Side-chain swaps in a minibinder against an actinomycete cellulose binding domain

The starting design was an 83-residue minibinder with helices and strands, and it had no well-defined position on its target, a cellulose binding domain-containing protein from Actinomycetes. All structures and binding effects described here were computed, and none was measured.

Target sequence: MTYAETQRWGDRFNGQVTVTAGSTPISGWTVTVTLRSPQQVSTTWNGSPSWDGTGTVMTMRPNGNGALSAGGSTSFGFTVMANGNWTAPTLGSCVATA

Starting binder: RLHASYAELVAKKRVEFDLENGKLVVTAERLGKNEYRFRFTFEAKDPAKGEPPKIEFNAGTNPAAAQANIDNIFEAMEEIAAQ

Predicted starting complex, target first:
Amino acid sequence: MTYAETQRWGDRFNGQVTVTAGSTPISGWTVTVTLRSPQQVSTTWNGSPSWDGTGTVMTMRPNGNGALSAGGSTSFGFTVMANGNWTAPTLGSCVATA
Amino acid sequence: RLHASYAELVAKKRVEFDLENGKLVVTAERLGKNEYRFRFTFEAKDPAKGEPPKIEFNAGTNPAAAQANIDNIFEAMEEIAAQ
């Protein structure tokens, strides 16, 4: 699981997380992304987001892309409104279901 | 408005949108039966600006879920194009 900032413009930036299956196929994944207050996510793709009560921890689950063959990979992405804070979000847990 | 359906993309394989500050190119690559990889690339009018921004995802076999992801990516590309 890796995070990379792919694009930055105005007061926003895109982040992308890549999920790669190891030697064992997976049927799903769950990834948490911790934002840096006062950052907010405006848009997500290739994943189904849910938020904690503060809106700073995003839990991403598959949206039709959770099954990966061994060595396979997928990614999800999001746009962050920096709101003055350009510190990269932190990846929390990455949990795969075999 | 920037939009293309899953059916349109898989049929045409390539759809282009001419915008004020660039061009959005959307391609579909068949990976297998009912399985496609979609790539969204924004090509700024000034090609000296380096590598164009891109968003890529592998759709599963569920067209409705693929369409939802496609819609979200168009929204993100509209934000990028507004720069």
């Amino acid at each position: 699981m890796t995070y990379a900032e792919t694009q930055r413009w105005g007061d926003r930036f895109n982040g992308q997380v890549t999920v790669t299956a190891g030697s064992t196929p997976i049927s799903g994944w769950t990834v948490t992304v911790t934002l840096r207050s006062p950052q907010q996510v405006s848009t997500t793709w290739n994943g189904s987001p849910s938020w904690d009560g503060t809106g700073t921890v995003m839990t991403m689950r598959p949206n039709g892309n959770g099954a990966l063959s061994a060595g396979g990979s997928t990614s999800f992405g999001f746009t962050v409104m920096a709101n003055g804070n350009w510190t990269a979000p932190t990846l929390g847990s990455c949990v795969a279901t075999a | 408005r920037l939009h293309a359906s899953y059916a349109e993309l898989v049929a045409k394989k390539r759809v282009e949108f001419d915008l004020e500050n660039g061009k959005l190119v959307v391609t579909a690559e068949r990976l297998g039966k009912n399985e496609y990889r979609f790539r969204f690339t924004f090509e700024a009018k000034d090609p000296a600006k380096g590598e164009p921004p891109k968003i890529e995802f592998n759709a599963g076999t569920n067209p409705a879920a693929a369409q939802a992801n496609i819609d979200n990516i168009f929204e993100a590309m509209e934000e990028i194009a507004a720069q």

Each variant was compared with the template, meaning the best design up to that point. Swaps always refer to the binder, and target residues are identified as such.

1. P53K/I80L left predicted affinity about the same. Neither lysine in place of a loop proline nor a reshaped hydrophobic side chain in helix 2 gave the binder a settled position, and both swaps were dropped.

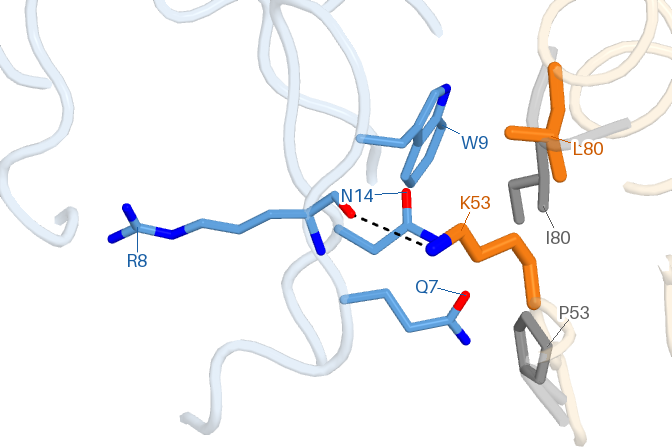
P53K/I80L near target Q7, R8, W9 and N14, with old side chains in gray, new ones in orange and target residues in blue. In every panel, a dashed line is a polar contact in that particular model; the description keeps to bonds found in a majority of the models.

2. With I55M, in strand 4, the ranking hardly moved. Methionine is longer and more flexible than isoleucine, but the placement remained uncertain, so the starting design stayed the template.

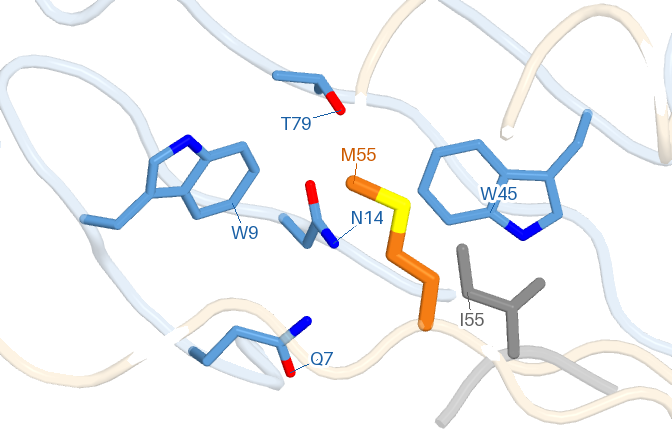
I55M with target Q7, W9, N14, W45 and T79.

3. A76V was predicted to strengthen binding. The binder now had a defined position, with this helix 2 valine resting against target W9, T43 and W45. Its two extra methyl groups probably filled hydrophobic space near the tryptophans that alanine could not reach. This became the template.

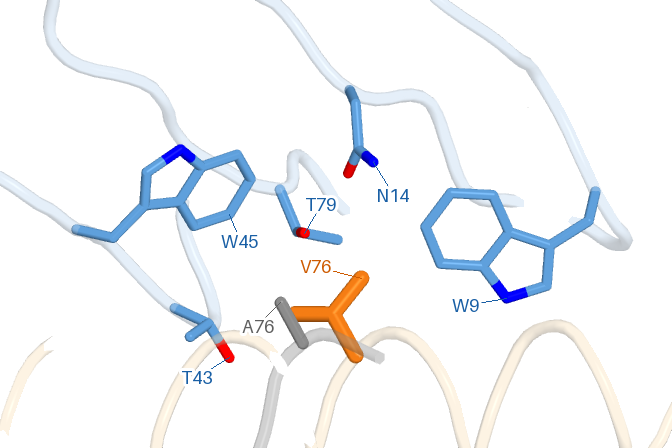
A76V with target W9, N14, T43, W45 and T79.

4. Computed binding fell sharply with N69L/I73T/Q83L. In helix 2, N69 had touched target W45 and hydrogen-bonded to target N46, including its backbone, while I73 also lay against that tryptophan. The terminal Q83 had touched target W9. Leucine cannot make side-chain hydrogen bonds and threonine offers less hydrophobic surface, so several losses may have combined. The binder no longer docked reliably, and the variant was discarded.

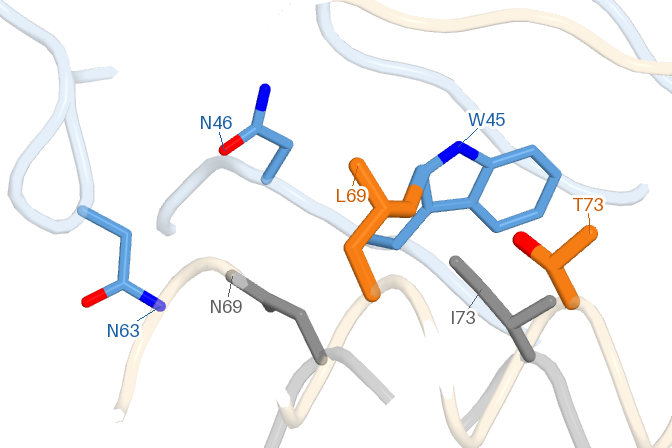
N69L/I73T with target W45, N46 and N63.

5. K54T made no real difference to predicted affinity. The strand 4 lysine had only grazed target Q7, whereas threonine formed a hydrogen bond to it through the binder's backbone. That added bond brought no clear gain, and the template stood.

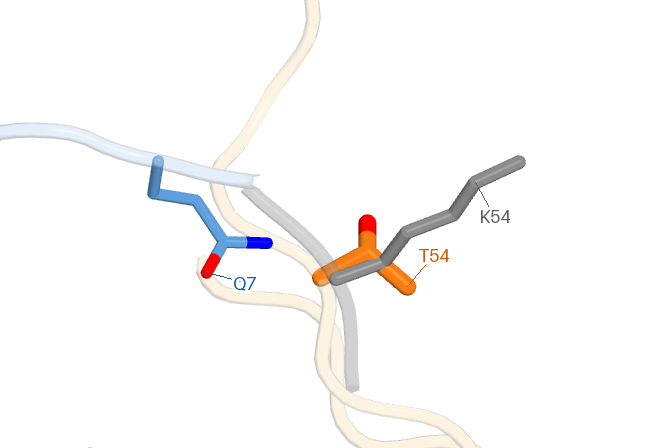
K54T with target Q7.

6. E79D ranked level with the template. The shorter acid in helix 2 kept the salt bridge to target R12 and exchanged packing against target W9 for a hydrogen bond. Binder K54 gained a backbone bond to target Q7, while V76 lost touch with target W45. Either acid apparently suited the arginine, and glutamate was retained.

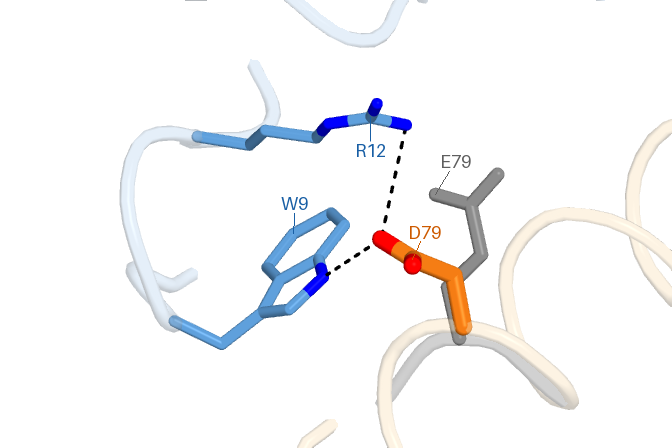
E79D with target W9 and R12.

7. N69S raised predicted affinity. Serine gave up one hydrogen bond to target N46 but kept the bond to its backbone and the contact with target W45. Binder N58 gained a backbone bond to target T74 and binder A65 met target N63, although V76 lost its contact with target W45. The smaller side chain may have let this end of the interface settle closer. The swap was carried forward.

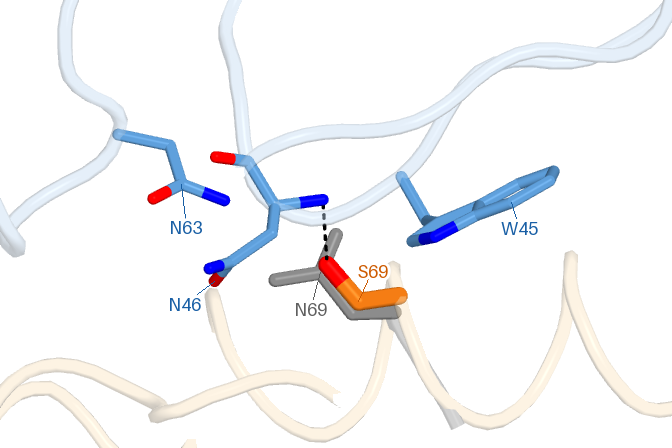
N69S with target W45, N46 and N63.

8. S69N/N72Y made the modelled interaction much weaker, and the binder lost its defined position. N72, in helix 2, had lain against target T43 and hydrogen-bonded to the backbone of target T44. Because S69N merely restored variant 3, which docked well, the loss of placement pointed to tyrosine. Its ring was probably too bulky for a spot where a compact amide reached the backbone. Neither swap was kept.

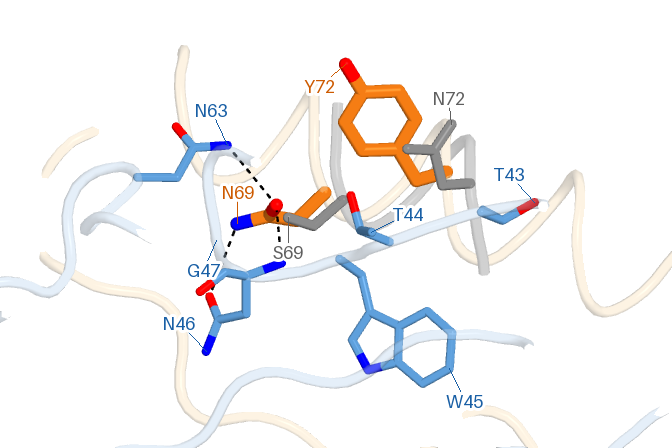
S69N/N72Y with target T43, T44, W45, N46, G47 and N63.

9. K13G/F74L ranked higher and became the template. Neither the loop position 13 nor position 74 in helix 2 made a lasting target contact, before or after. Binder I80 newly touched target Q7, perhaps through a small adjustment of the fold, but the two swaps' contributions could not be separated.

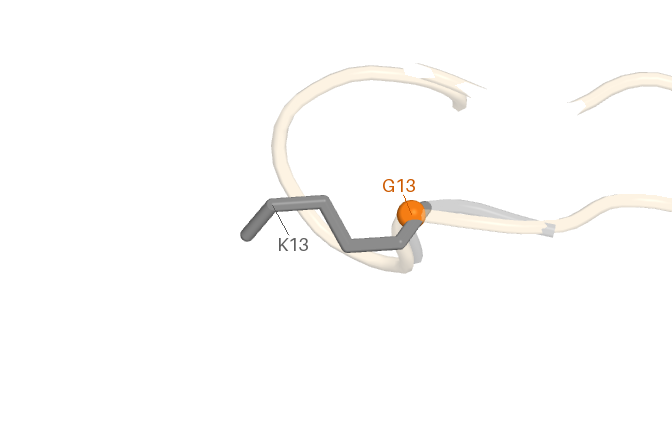
K13G, with no target residue close enough to be drawn.

10. Computed binding went up with A11K/K54T/A82S, and all three were kept. Position 11 in helix 1 and position 82 in helix 2 made no sustained target contact, and threonine preserved the backbone bond to target Q7 that K54 by then made. K54T alone had been neutral on an earlier template, and the contacts did not explain this gain.

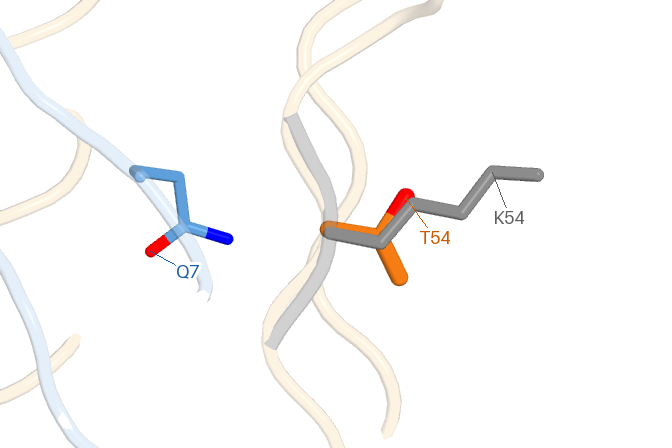
K54T with target Q7.

11. T54A/E56A/F57N, all in strand 4, was predicted to weaken binding greatly. Position 54 lost its backbone bond to target Q7. E56 had only brushed target Q16 and S75, and its replacement made a backbone bond to target N46. N57 touched that same asparagine, as F57 had, and added a hydrogen bond, but binder N58 lost its bond to target T74. Alanine and asparagine favor strands less than threonine and phenylalanine do, so the strand may have shifted or loosened. The template was unchanged.

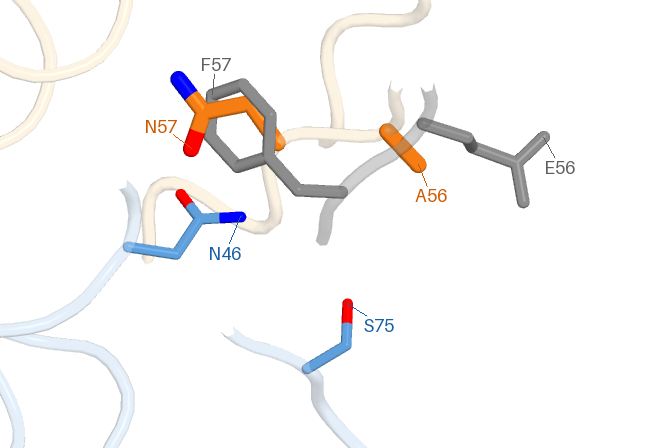
E56A/F57N with target N46 and S75.

12. For N21K/P53S/I73A, predicted affinity held steady. Loop position 21 remained out of contact, and S53 lay more fully against target Q7 than proline had. A73 lost isoleucine's contact with target W45, but binder F57 and V76 both reached that ring, and S69 gained a hydrogen bond to target N63. These gains may have offset the loss. The set was not adopted.

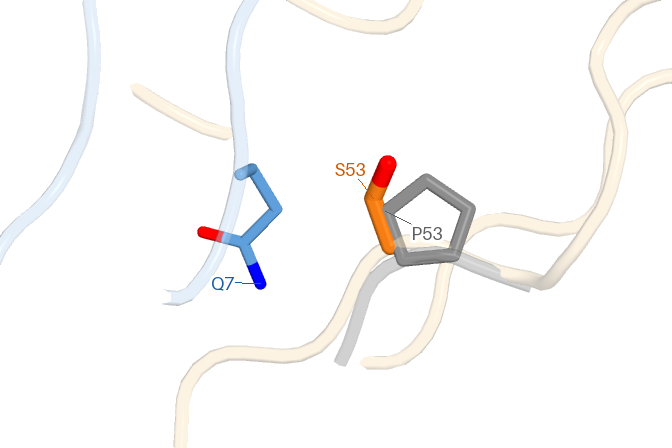
P53S with target Q7.

13. The modelled interaction got stronger with N21K/K23R/N34G, which became the template. Positions 21 and 34 were in loops and position 23 in strand 2, and none touched the target consistently with either residue. Glycine can ease a tight turn, but the contacts offered no explanation, and no single swap could be credited.

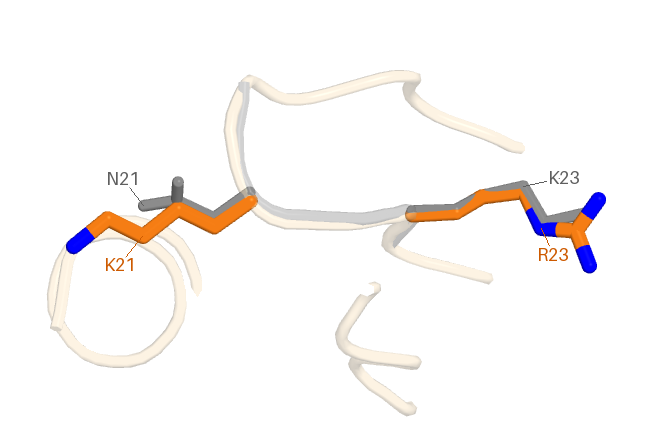
N21K/K23R, with no target residue close enough to be drawn.

14. A65Y/V76I/E79Q, all in helix 2, lowered predicted affinity. Y65 touched target N63 as alanine had, and I76 added target T79 to valine's contacts with target W9 and T43. The neutral Q79 touched and hydrogen-bonded to target W9 but lost the salt bridge to target R12. That lost charge pair was a plausible cause, though crowding by the larger side chains was also possible. The variant was set aside.

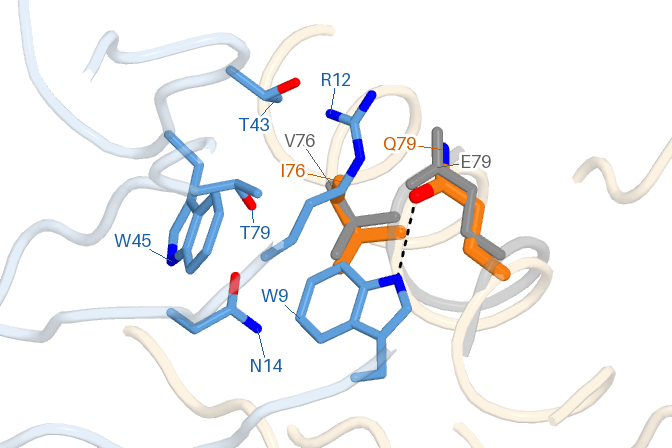
V76I/E79Q with target W9, R12, N14, T43, W45 and T79.

15. S69D/V76A ranked far lower, and the binder shifted on the target. D69 kept the bond to the backbone of target N46 and added one to target N63, but left target W45. A76 held on to target T43 and lost target W9. Binder N58 also lost its bonds to target S73 and T74, and binder A65 parted from target N63. Undoing the helpful valine probably contributed, as may placing a charge beside a tryptophan. Both swaps were rejected.

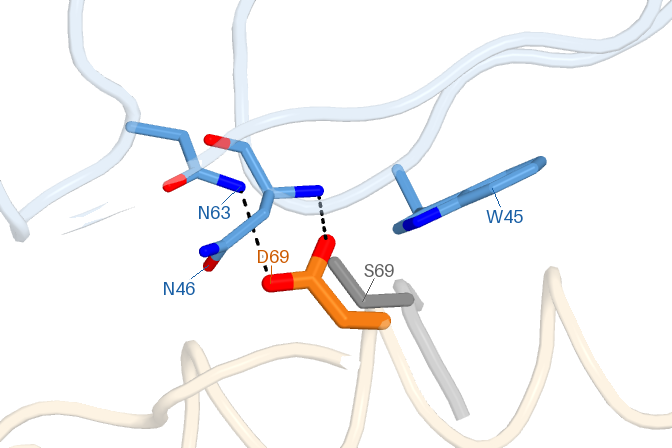
S69D with target W45, N46 and N63.

16. With F57L, computed binding went down. Leucine still touched target N46, but the neighboring binder N58 lost its hydrogen bond to the backbone of target S73. The broad aromatic ring may have held strand 4 in better alignment, and phenylalanine stayed.

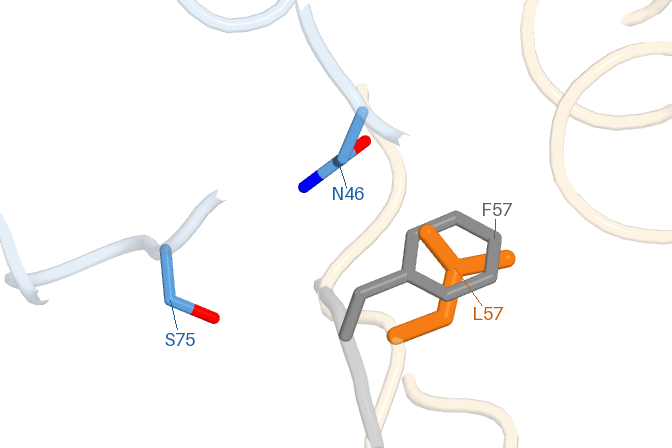
F57L with target N46 and S75.

The best design was variant 13, which ranked far above the start and had a confidently predicted interface. It carried A11K/K13G/N21K/K23R/N34G/K54T/N69S/F74L/A76V/A82S.

Final binder: RLHASYAELVKKGRVEFDLEKGRLVVTAERLGKGEYRFRFTFEAKDPAKGEPPTIEFNAGTNPAAAQASIDNILEVMEEIASQ

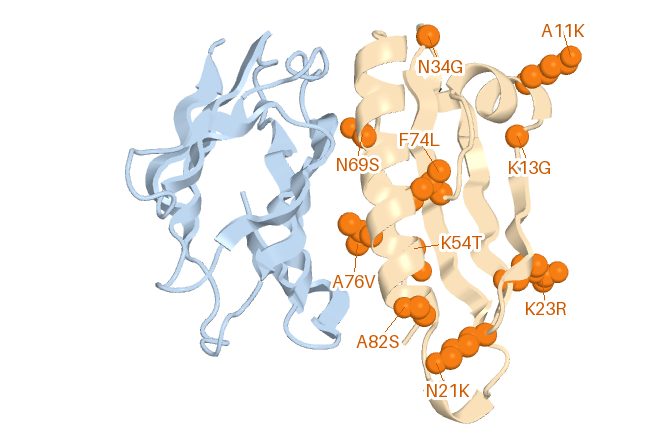
The final complex, with the target in pale blue, the binder in pale orange and side chains that differ from the start as orange spheres.

For this target, the predictions favored a binder that covered its two tryptophans, W9 and W45, using helix 2 and strand 4. On the helix, the best-supported choices were a compact hydrophobic valine at 76, against target W9 and T43, and a small, neutral serine at 69, beside target W45 and the N46 backbone. Asparagine at 72 reached the backbone of target T44, and either acid at 79 paired with target R12. Binder I55 and I73 covered target W45, binder I80 and Q83 met target W9, and binder A65 touched target N63, though these contacts were not shown to be individually essential.

On strand 4, the predictions favored aromatic F57 against target N46, with binder N58 hydrogen-bonded to target N46, S73 and T74. Position 54 bonded to target Q7 through its backbone and accepted lysine or threonine. The changes to avoid were tyrosine at 72 and leucine at 57, along with combinations that shrank 76, removed the charge at 79, put leucine or aspartate at 69, or stripped strand 4 of its strand-favoring residues. Extra hydrogen bonds alone did not ensure higher predicted affinity, and several gains came with swaps away from the interface.